Student: The target is a bacterial DUF433 domain-containing protein: MTLLDRITVNPLQCGGRPCIRGMRIRVSDVLDLLGAGVEVDEILSDYPDLEREDIHAALLWASRYVNHPRLSA

The starting antibody Fv is: VH: QVQLVQSGAEVKKPGASVKVSCKAFGYTYTAYLLHWVRQAPGQGLEWVGWIIFQNEITKYAQKFQGRVTMTRDTSISTAYMELSRLRSDDTAVYYCARMENTGRVKYLSVWGQGTMVTVSS VL: DIQMTQSPSSVSASVGDRVTIACRASQDIGKRLNWYQQRPGKAPQLLIYAADILQSGVPSRFSGSGSGTDFTLTINSLQPEDFATYYCQQQYFGKWTFGGGTKLEIK

Backbone model:
Amino acid sequence: MTLLDRITVNPLQCGGRPCIRGMRIRVSDVLDLLGAGVEVDEILSDYPDLEREDIHAALLWASRYVNHPRLSA
Amino acid sequence: QVQLVQSGAEVKKPGASVKVSCKAFGYTYTAYLLHWVRQAPGQGLEWVGWIIFQNEITKYAQKFQGRVTMTRDTSISTAYMELSRLRSDDTAVYYCARMENTGRVKYLSVWGQGTMVTVSS
Amino acid sequence: DIQMTQSPSSVSASVGDRVTIACRASQDIGKRLNWYQQRPGKAPQLLIYAADILQSGVPSRFSGSGSGTDFTLTINSLQPEDFATYYCQQQYFGKWTFGGGTKLEIK
Repeated sequence: MTLLDRITVNPLQCGGRPCIRGMRIRVSDVLDLLGAGVEVDEILSDYPDLEREDIHAALLWASRYVNHPRLSA
Repeated sequence: QVQLVQSGAEVKKPGASVKVSCKAFGYTYTAYLLHWVRQAPGQGLEWVGWIIFQNEITKYAQKFQGRVTMTRDTSISTAYMELSRLRSDDTAVYYCARMENTGRVKYLSVWGQGTMVTVSS
Repeated sequence: DIQMTQSPSSVSASVGDRVTIACRASQDIGKRLNWYQQRPGKAPQLLIYAADILQSGVPSRFSGSGSGTDFTLTINSLQPEDFATYYCQQQYFGKWTFGGGTKLEIK
């Protein structure tokens, strides 16, 4: 399993938003926690089903997303 | 700078609920976490929890888990803390406070004026 | 959870005195410690963050020191406005724990 394989997109879950390994935790939820200043170790303690690699996967996915031209922007 | 203005004092009976509001004024871009802290008369400060204003993600102190709900209304820049099944030992001043995040260190730089909640029969 | 122990619980001092307030954490928190001042009837105000960095606008007579488990707030040459209660607060793992407070009273 590659790092980005941890990011799942399912139209029937999370409103089609990218989520962590089929969970209801969105990539945006992870980013919002980090952006609010919640540390990685605190996130992992508060969300025990998350793994450190999931945090890295969310960041990598977001990096690739922001580098793509937007068709509607 | 940011100011936090809280709702007025409340008097409640045991078993009731209270909802305290905290309205933010000024630039709030860096204030994603809003904390609630209480202080019983003659006692020290006690952390209740925090809310991320942008998306309503919350974290509550274990003592309050199941009795506290923190919400917000982004259209009026207002956060709320509701405490249910009130007991006399919930009598306290309740503060909202905005967290400042310098990357490595976090602190509560802006505090509301406090809301006295009195629980008595 | 990390317990924070402040000592003393109260201090009587005179204007011009030097006062030292201690705070001890139950485990190593690095420099993740803040100090707050609370005047009677007022909300707390930040004095020092990261153990030893003064908040903007805080007079230089205040200083903080320490790392790990043992921390100190020092006030040199007390002024009348310094008579208040002082709280240390740790932020390790995002669960915010305050010390019990130290009340500084005029002698």

Tutor: All structures and binding outcomes here are a model's predictions, not measurements.

Student: The first mutant is H:I57->Y, with H: and L: marking the antibody chains, target residues unprefixed, and each chain numbered sequentially. H:I57 rests against L33. What happens?

Tutor: Computed binding goes down. The mutant cannot be placed reliably on the target, so its contacts are unknown. Tyrosine may be too bulky for the spot beside L33.

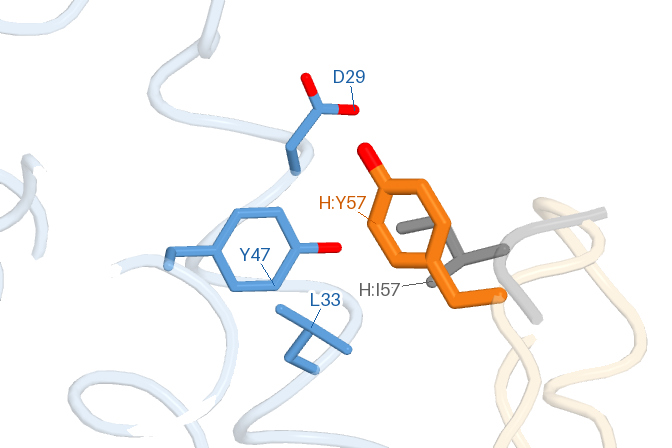
H:I57->Y near D29, L33 and Y47, with the old side chain gray, the new one orange and target residues blue. Here and below, any dashes link polar atoms that lie close in one sampled model; a bond that most other predictions lack is treated as absent in the text.

Student: What about H:N101->Y? This CDR-H3 asparagine only grazes A36 and G37.

Tutor: It underperforms the starting design in silico, and no dependable pose emerges. The ring or its hydroxyl could be hard to accommodate.

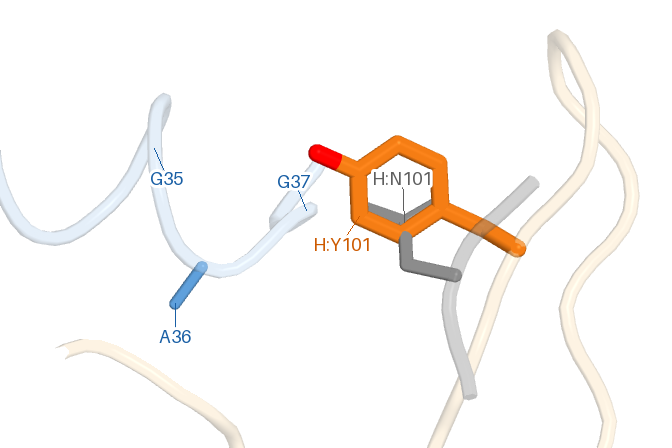
H:N101->Y beside G35, A36 and G37.

Student: In CDR-H2, H:I52 lies against L33 and A36. How does H:I52->N fare?

Tutor: The substitution is predicted to diminish binding. Its geometry is uncertain, but a polar amide probably suits those nonpolar side chains poorly.

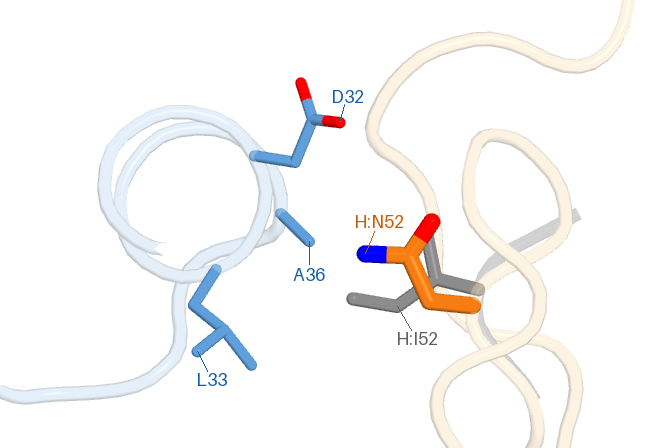
H:I52->N overlaid on the earlier pose, near D32, L33 and A36.

Student: And H:K106->A? The lysine contacts G37, hydrogen-bonds to its backbone and forms a salt bridge with E39.

Tutor: Computed binding goes down sharply, leaving no trustworthy pose. Alanine's side chain can make neither polar interaction, which likely matters on this acidic surface.

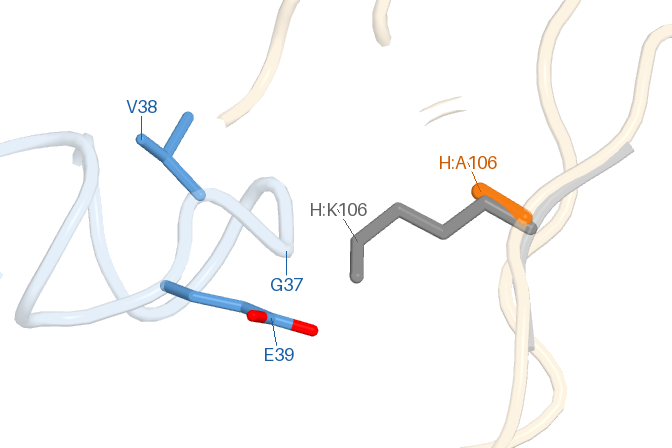
H:K106->A overlaid on the earlier pose, near G37, V38 and E39.

Student: Suppose we combine H:N101->Q, H:R104->G and L:G94->A. H:N101 skims A36 and G37, H:R104 has no stable contact, and the backbone of L:G94 hydrogen-bonds to E42.

Tutor: Together they are predicted to diminish binding. Without a reliable structure, the loss cannot be traced to any one substitution.

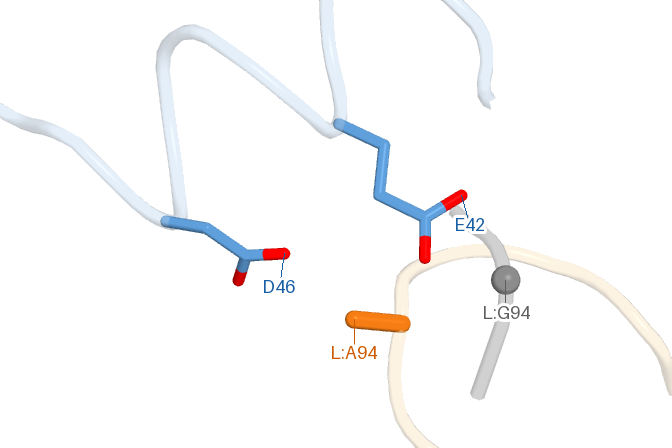
L:G94->A near E42 and D46.

Student: H:Y32 makes no consistent contact with the target. Does H:Y32->V matter?

Tutor: Computed binding is about the same. Valine finds no steady partner either, which may be why. Tyrosine stays.

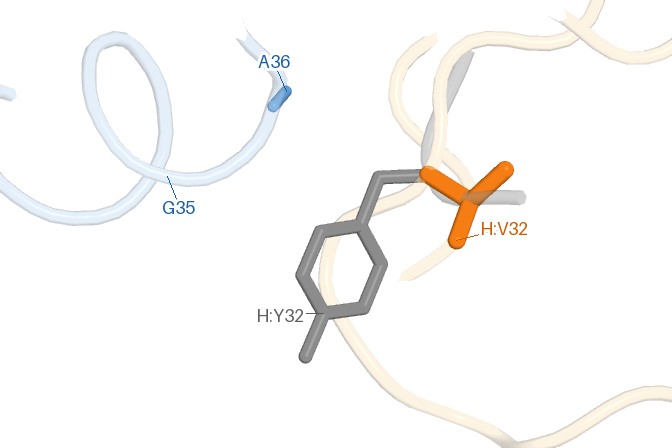
H:Y32->V with G35 and A36.

Student: How about L:R32->K, where arginine forms a salt bridge with E39?

Tutor: It roughly ties in silico. Lysine makes the same bridge, suggesting that either positive side chain serves. The working design is still the starting one.

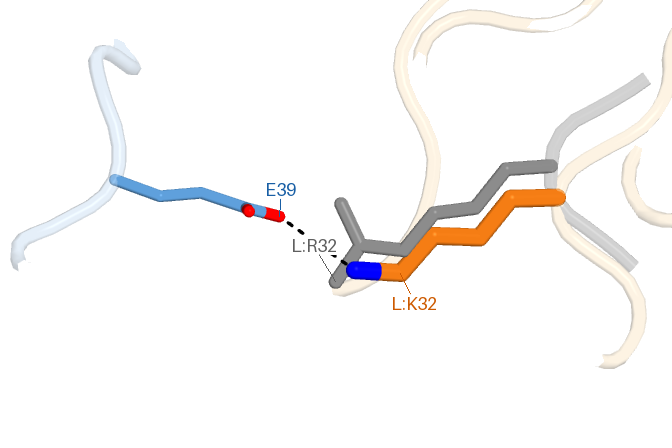
L:R32->K beside E39.

Student: What does H:N101->F do, given the asparagine's faint contact with A36 and G37?

Tutor: It is predicted to boost binding and enters the working design. The ring lies on A36 and G37, while H:R104 settles against E39 and H:K106 loses its packing with G37. Those small target residues plausibly leave room for a flat nonpolar group. Tyrosine's earlier loss now points to its hydroxyl.

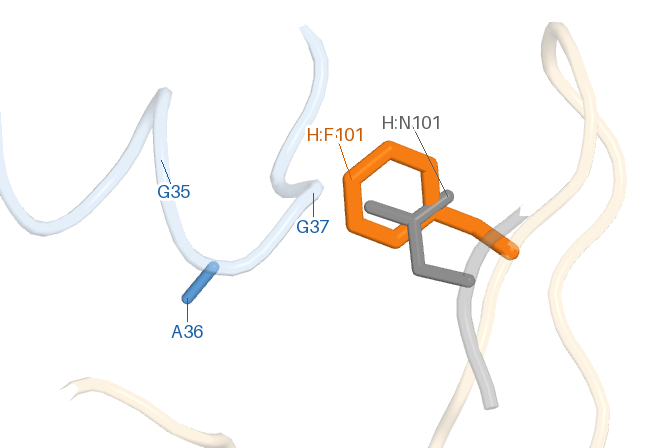
H:N101->F beside G35, A36 and G37.

Student: Next come H:F101->R, H:R104->Y and L:F93->P together. H:F101 covers A36 and G37, H:R104 leans on E39, and L:F93 meets D41.

Tutor: This mutant badly underperforms in silico and has no credible pose. Losing both phenylalanines could cost packing, and proline might distort CDR-L3, but their effects cannot be separated.

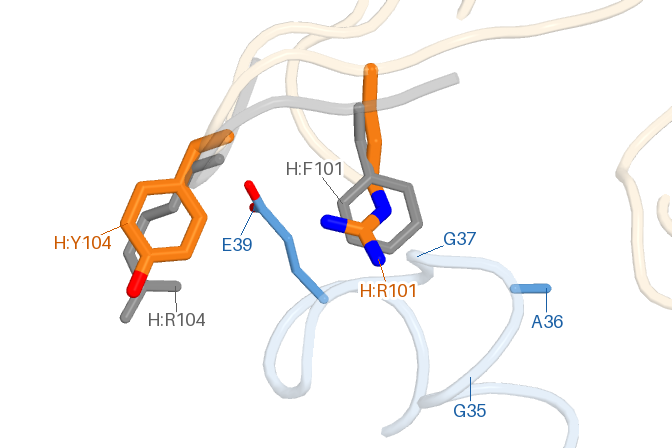
H:F101->R and H:R104->Y with G35, A36, G37 and E39.

Student: And H:I52->L, replacing the isoleucine that touches L33 and A36?

Tutor: Computed binding goes up, so leucine is carried forward. It sits against D32 and L33, while H:N55 gains a hydrogen bond to D29 and stops packing against D32. Branching farther from the backbone may give a better fit while preserving nonpolar character.

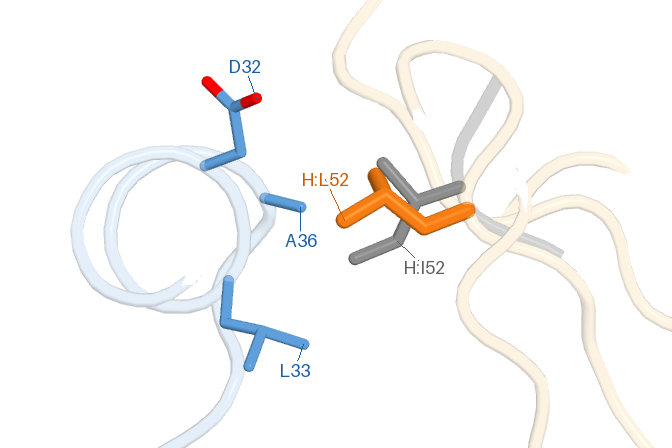
H:I52->L near D32, L33 and A36.

Student: With H:L52 now against D32 and L33, what follows from H:L52->N?

Tutor: It is predicted to diminish binding greatly. The new contacts are unresolved, but asparagine loses to both isoleucine and leucine, suggesting that L33 needs a hydrophobic partner.

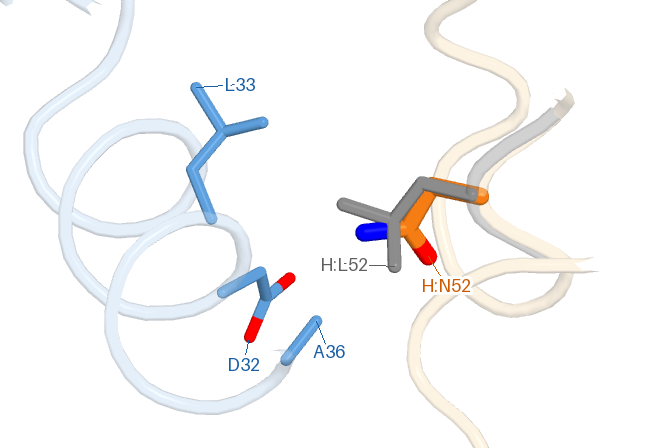
H:L52->N overlaid on the earlier pose, near D32, L33 and A36.

Student: Consider H:L52->R, H:K59->N and L:G94->D. H:L52 contacts D32 and L33, H:K59 forms salt bridges with E42 and D46 and lies along the latter, and L:G94 now just brushes E42.

Tutor: Computed binding goes far down, with no settled placement. Lost hydrophobic packing, lost salt bridges and a new negative charge near E42 could each contribute.

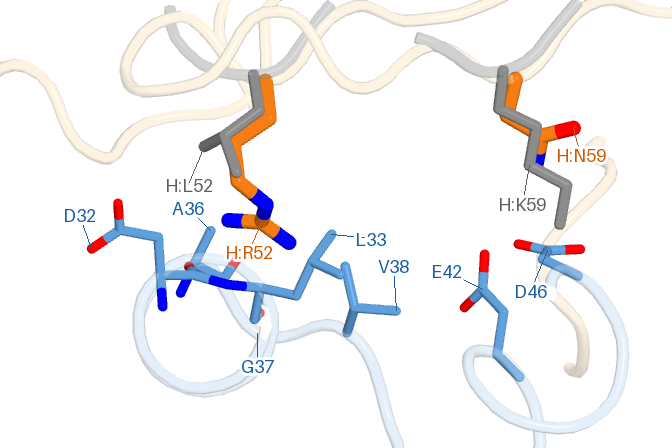
H:L52->R and H:K59->N overlaid on the earlier pose, with target residues including L33, E42 and D46.

Student: H:N55 hydrogen-bonds to D29. What about H:N55->Y?

Tutor: In silico, it underperforms by a wide margin. Tyrosine rests on D32, and the bond to D29 is gone. A compact hydrogen-bond donor seems to suit these aspartates better than a large ring.

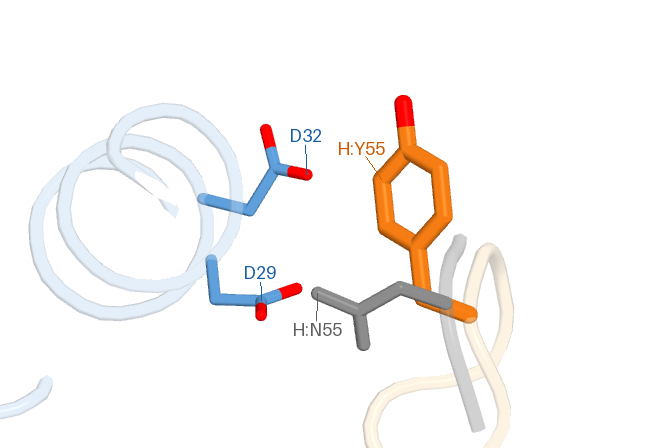
H:N55->Y with D29 and D32.

Student: Another mutant has H:Y29->S, H:L52->E and L:G94->R. H:Y29 hardly reaches G35, H:L52 sits against D32 and L33, and L:G94 grazes E42.

Tutor: The set is predicted to diminish binding severely, and its pose is uncertain. Glutamate could be repelled by D32 and match L33 poorly, though the other substitutions may share the blame.

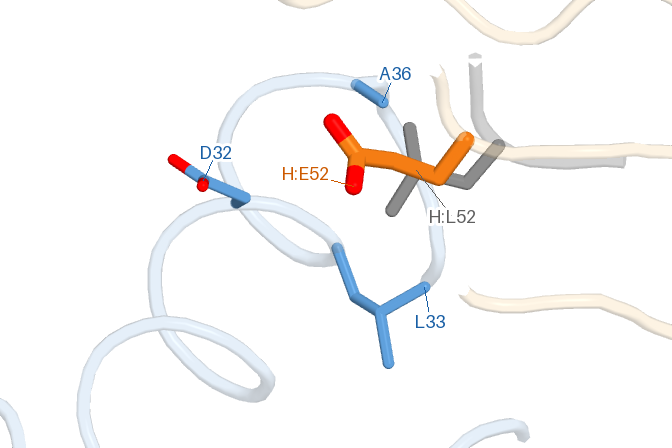
H:L52->E near D32, L33 and A36.

Student: What happens with H:F101->M, where the ring covers A36 and G37?

Tutor: Computed binding goes down, so phenylalanine stays. Methionine keeps only the G37 contact, and H:R104 comes off E39, although H:K106 gains a hydrogen bond to the G37 backbone. A flexible chain probably covers this patch less well than the ring.

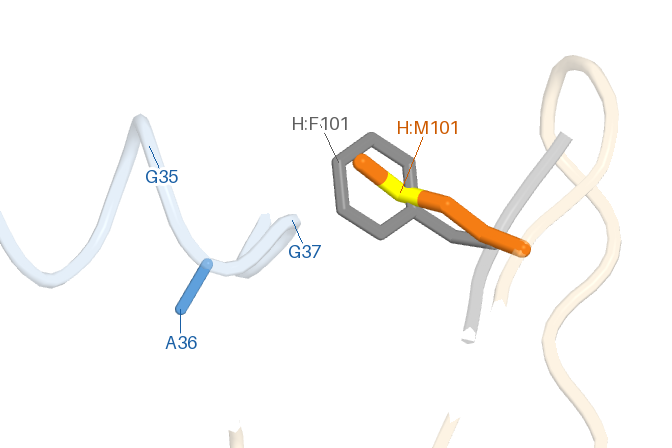
H:F101->M beside G35, A36 and G37.

Student: How do H:A31->N, L:R32->K and L:F93->L fare together? H:A31 lightly touches G35 and A36, L:R32 pairs with E39, and L:F93 rests on D41.

Tutor: They outperform the working design in silico, and all are kept. H:N31 lies against D32 and hydrogen-bonds to its backbone, L:K32 retains the E39 salt bridge, and L:L93 contacts both D41 and S45. H:N55 loses its bond to D29. Since L:R32->K alone changes little in the starting design, the gain may come from H:N31 or L:L93, but neither is tested alone.

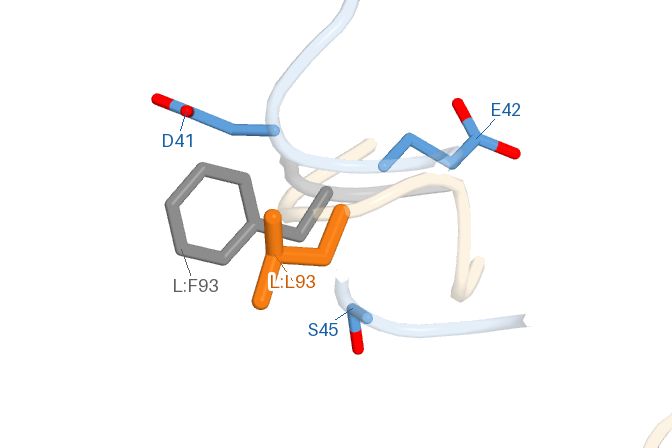
L:F93->L near D41, E42 and S45.

Student: Which design comes out best overall?

Tutor: The one carrying H:A31->N, H:I52->L, H:N101->F, L:R32->K and L:F93->L, which far outperforms the start in silico and has a confidently modelled interface: VH: QVQLVQSGAEVKKPGASVKVSCKAFGYTYTNYLLHWVRQAPGQGLEWVGWILFQNEITKYAQKFQGRVTMTRDTSISTAYMELSRLRSDDTAVYYCARMEFTGRVKYLSVWGQGTMVTVSS VL: DIQMTQSPSSVSASVGDRVTIACRASQDIGKKLNWYQQRPGKAPQLLIYAADILQSGVPSRFSGSGSGTDFTLTINSLQPEDFATYYCQQQYLGKWTFGGGTKLEIK

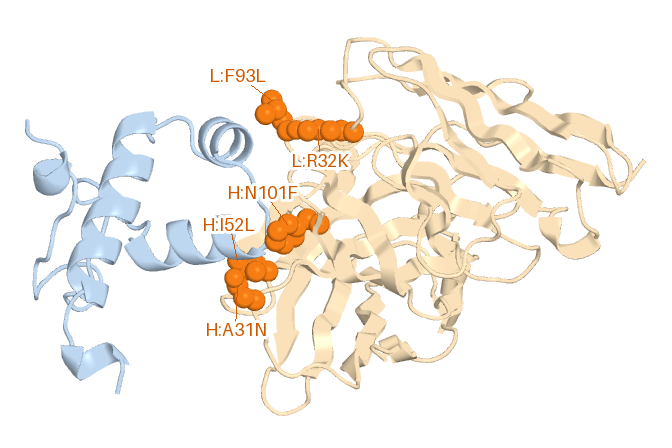
The final complex, with the target pale blue, the binder pale orange and side chains that differ from the start as orange spheres.

Student: So what does this target want from a binder?

Tutor: The predictions favor nonpolar cover over L33, A36, G37 and V38. Of the residues tried, leucine does best at H:52 and phenylalanine at H:101. H:I57 adds contact with D29 and L33, while H:L33 and H:W50, neither of them varied, meet A36 and V38.

They also favor positive charges facing the nearby acids. In the final model, H:K59 pairs with E42 and D46, H:K106 now with E42, and L:K32 with E39, where arginine does about as well. Small polar side chains, H:N55 and H:N31, hydrogen-bond to D32, and L:L93 reaches D41 and S45.

The predictions argue against asparagine at H:52, tyrosine at H:55, H:57 or H:101, methionine in place of H:F101, and trimming H:K106 to alanine. Charged residues at H:52, H:101 or L:94 also look unfavorable, though that evidence comes only from combined substitutions.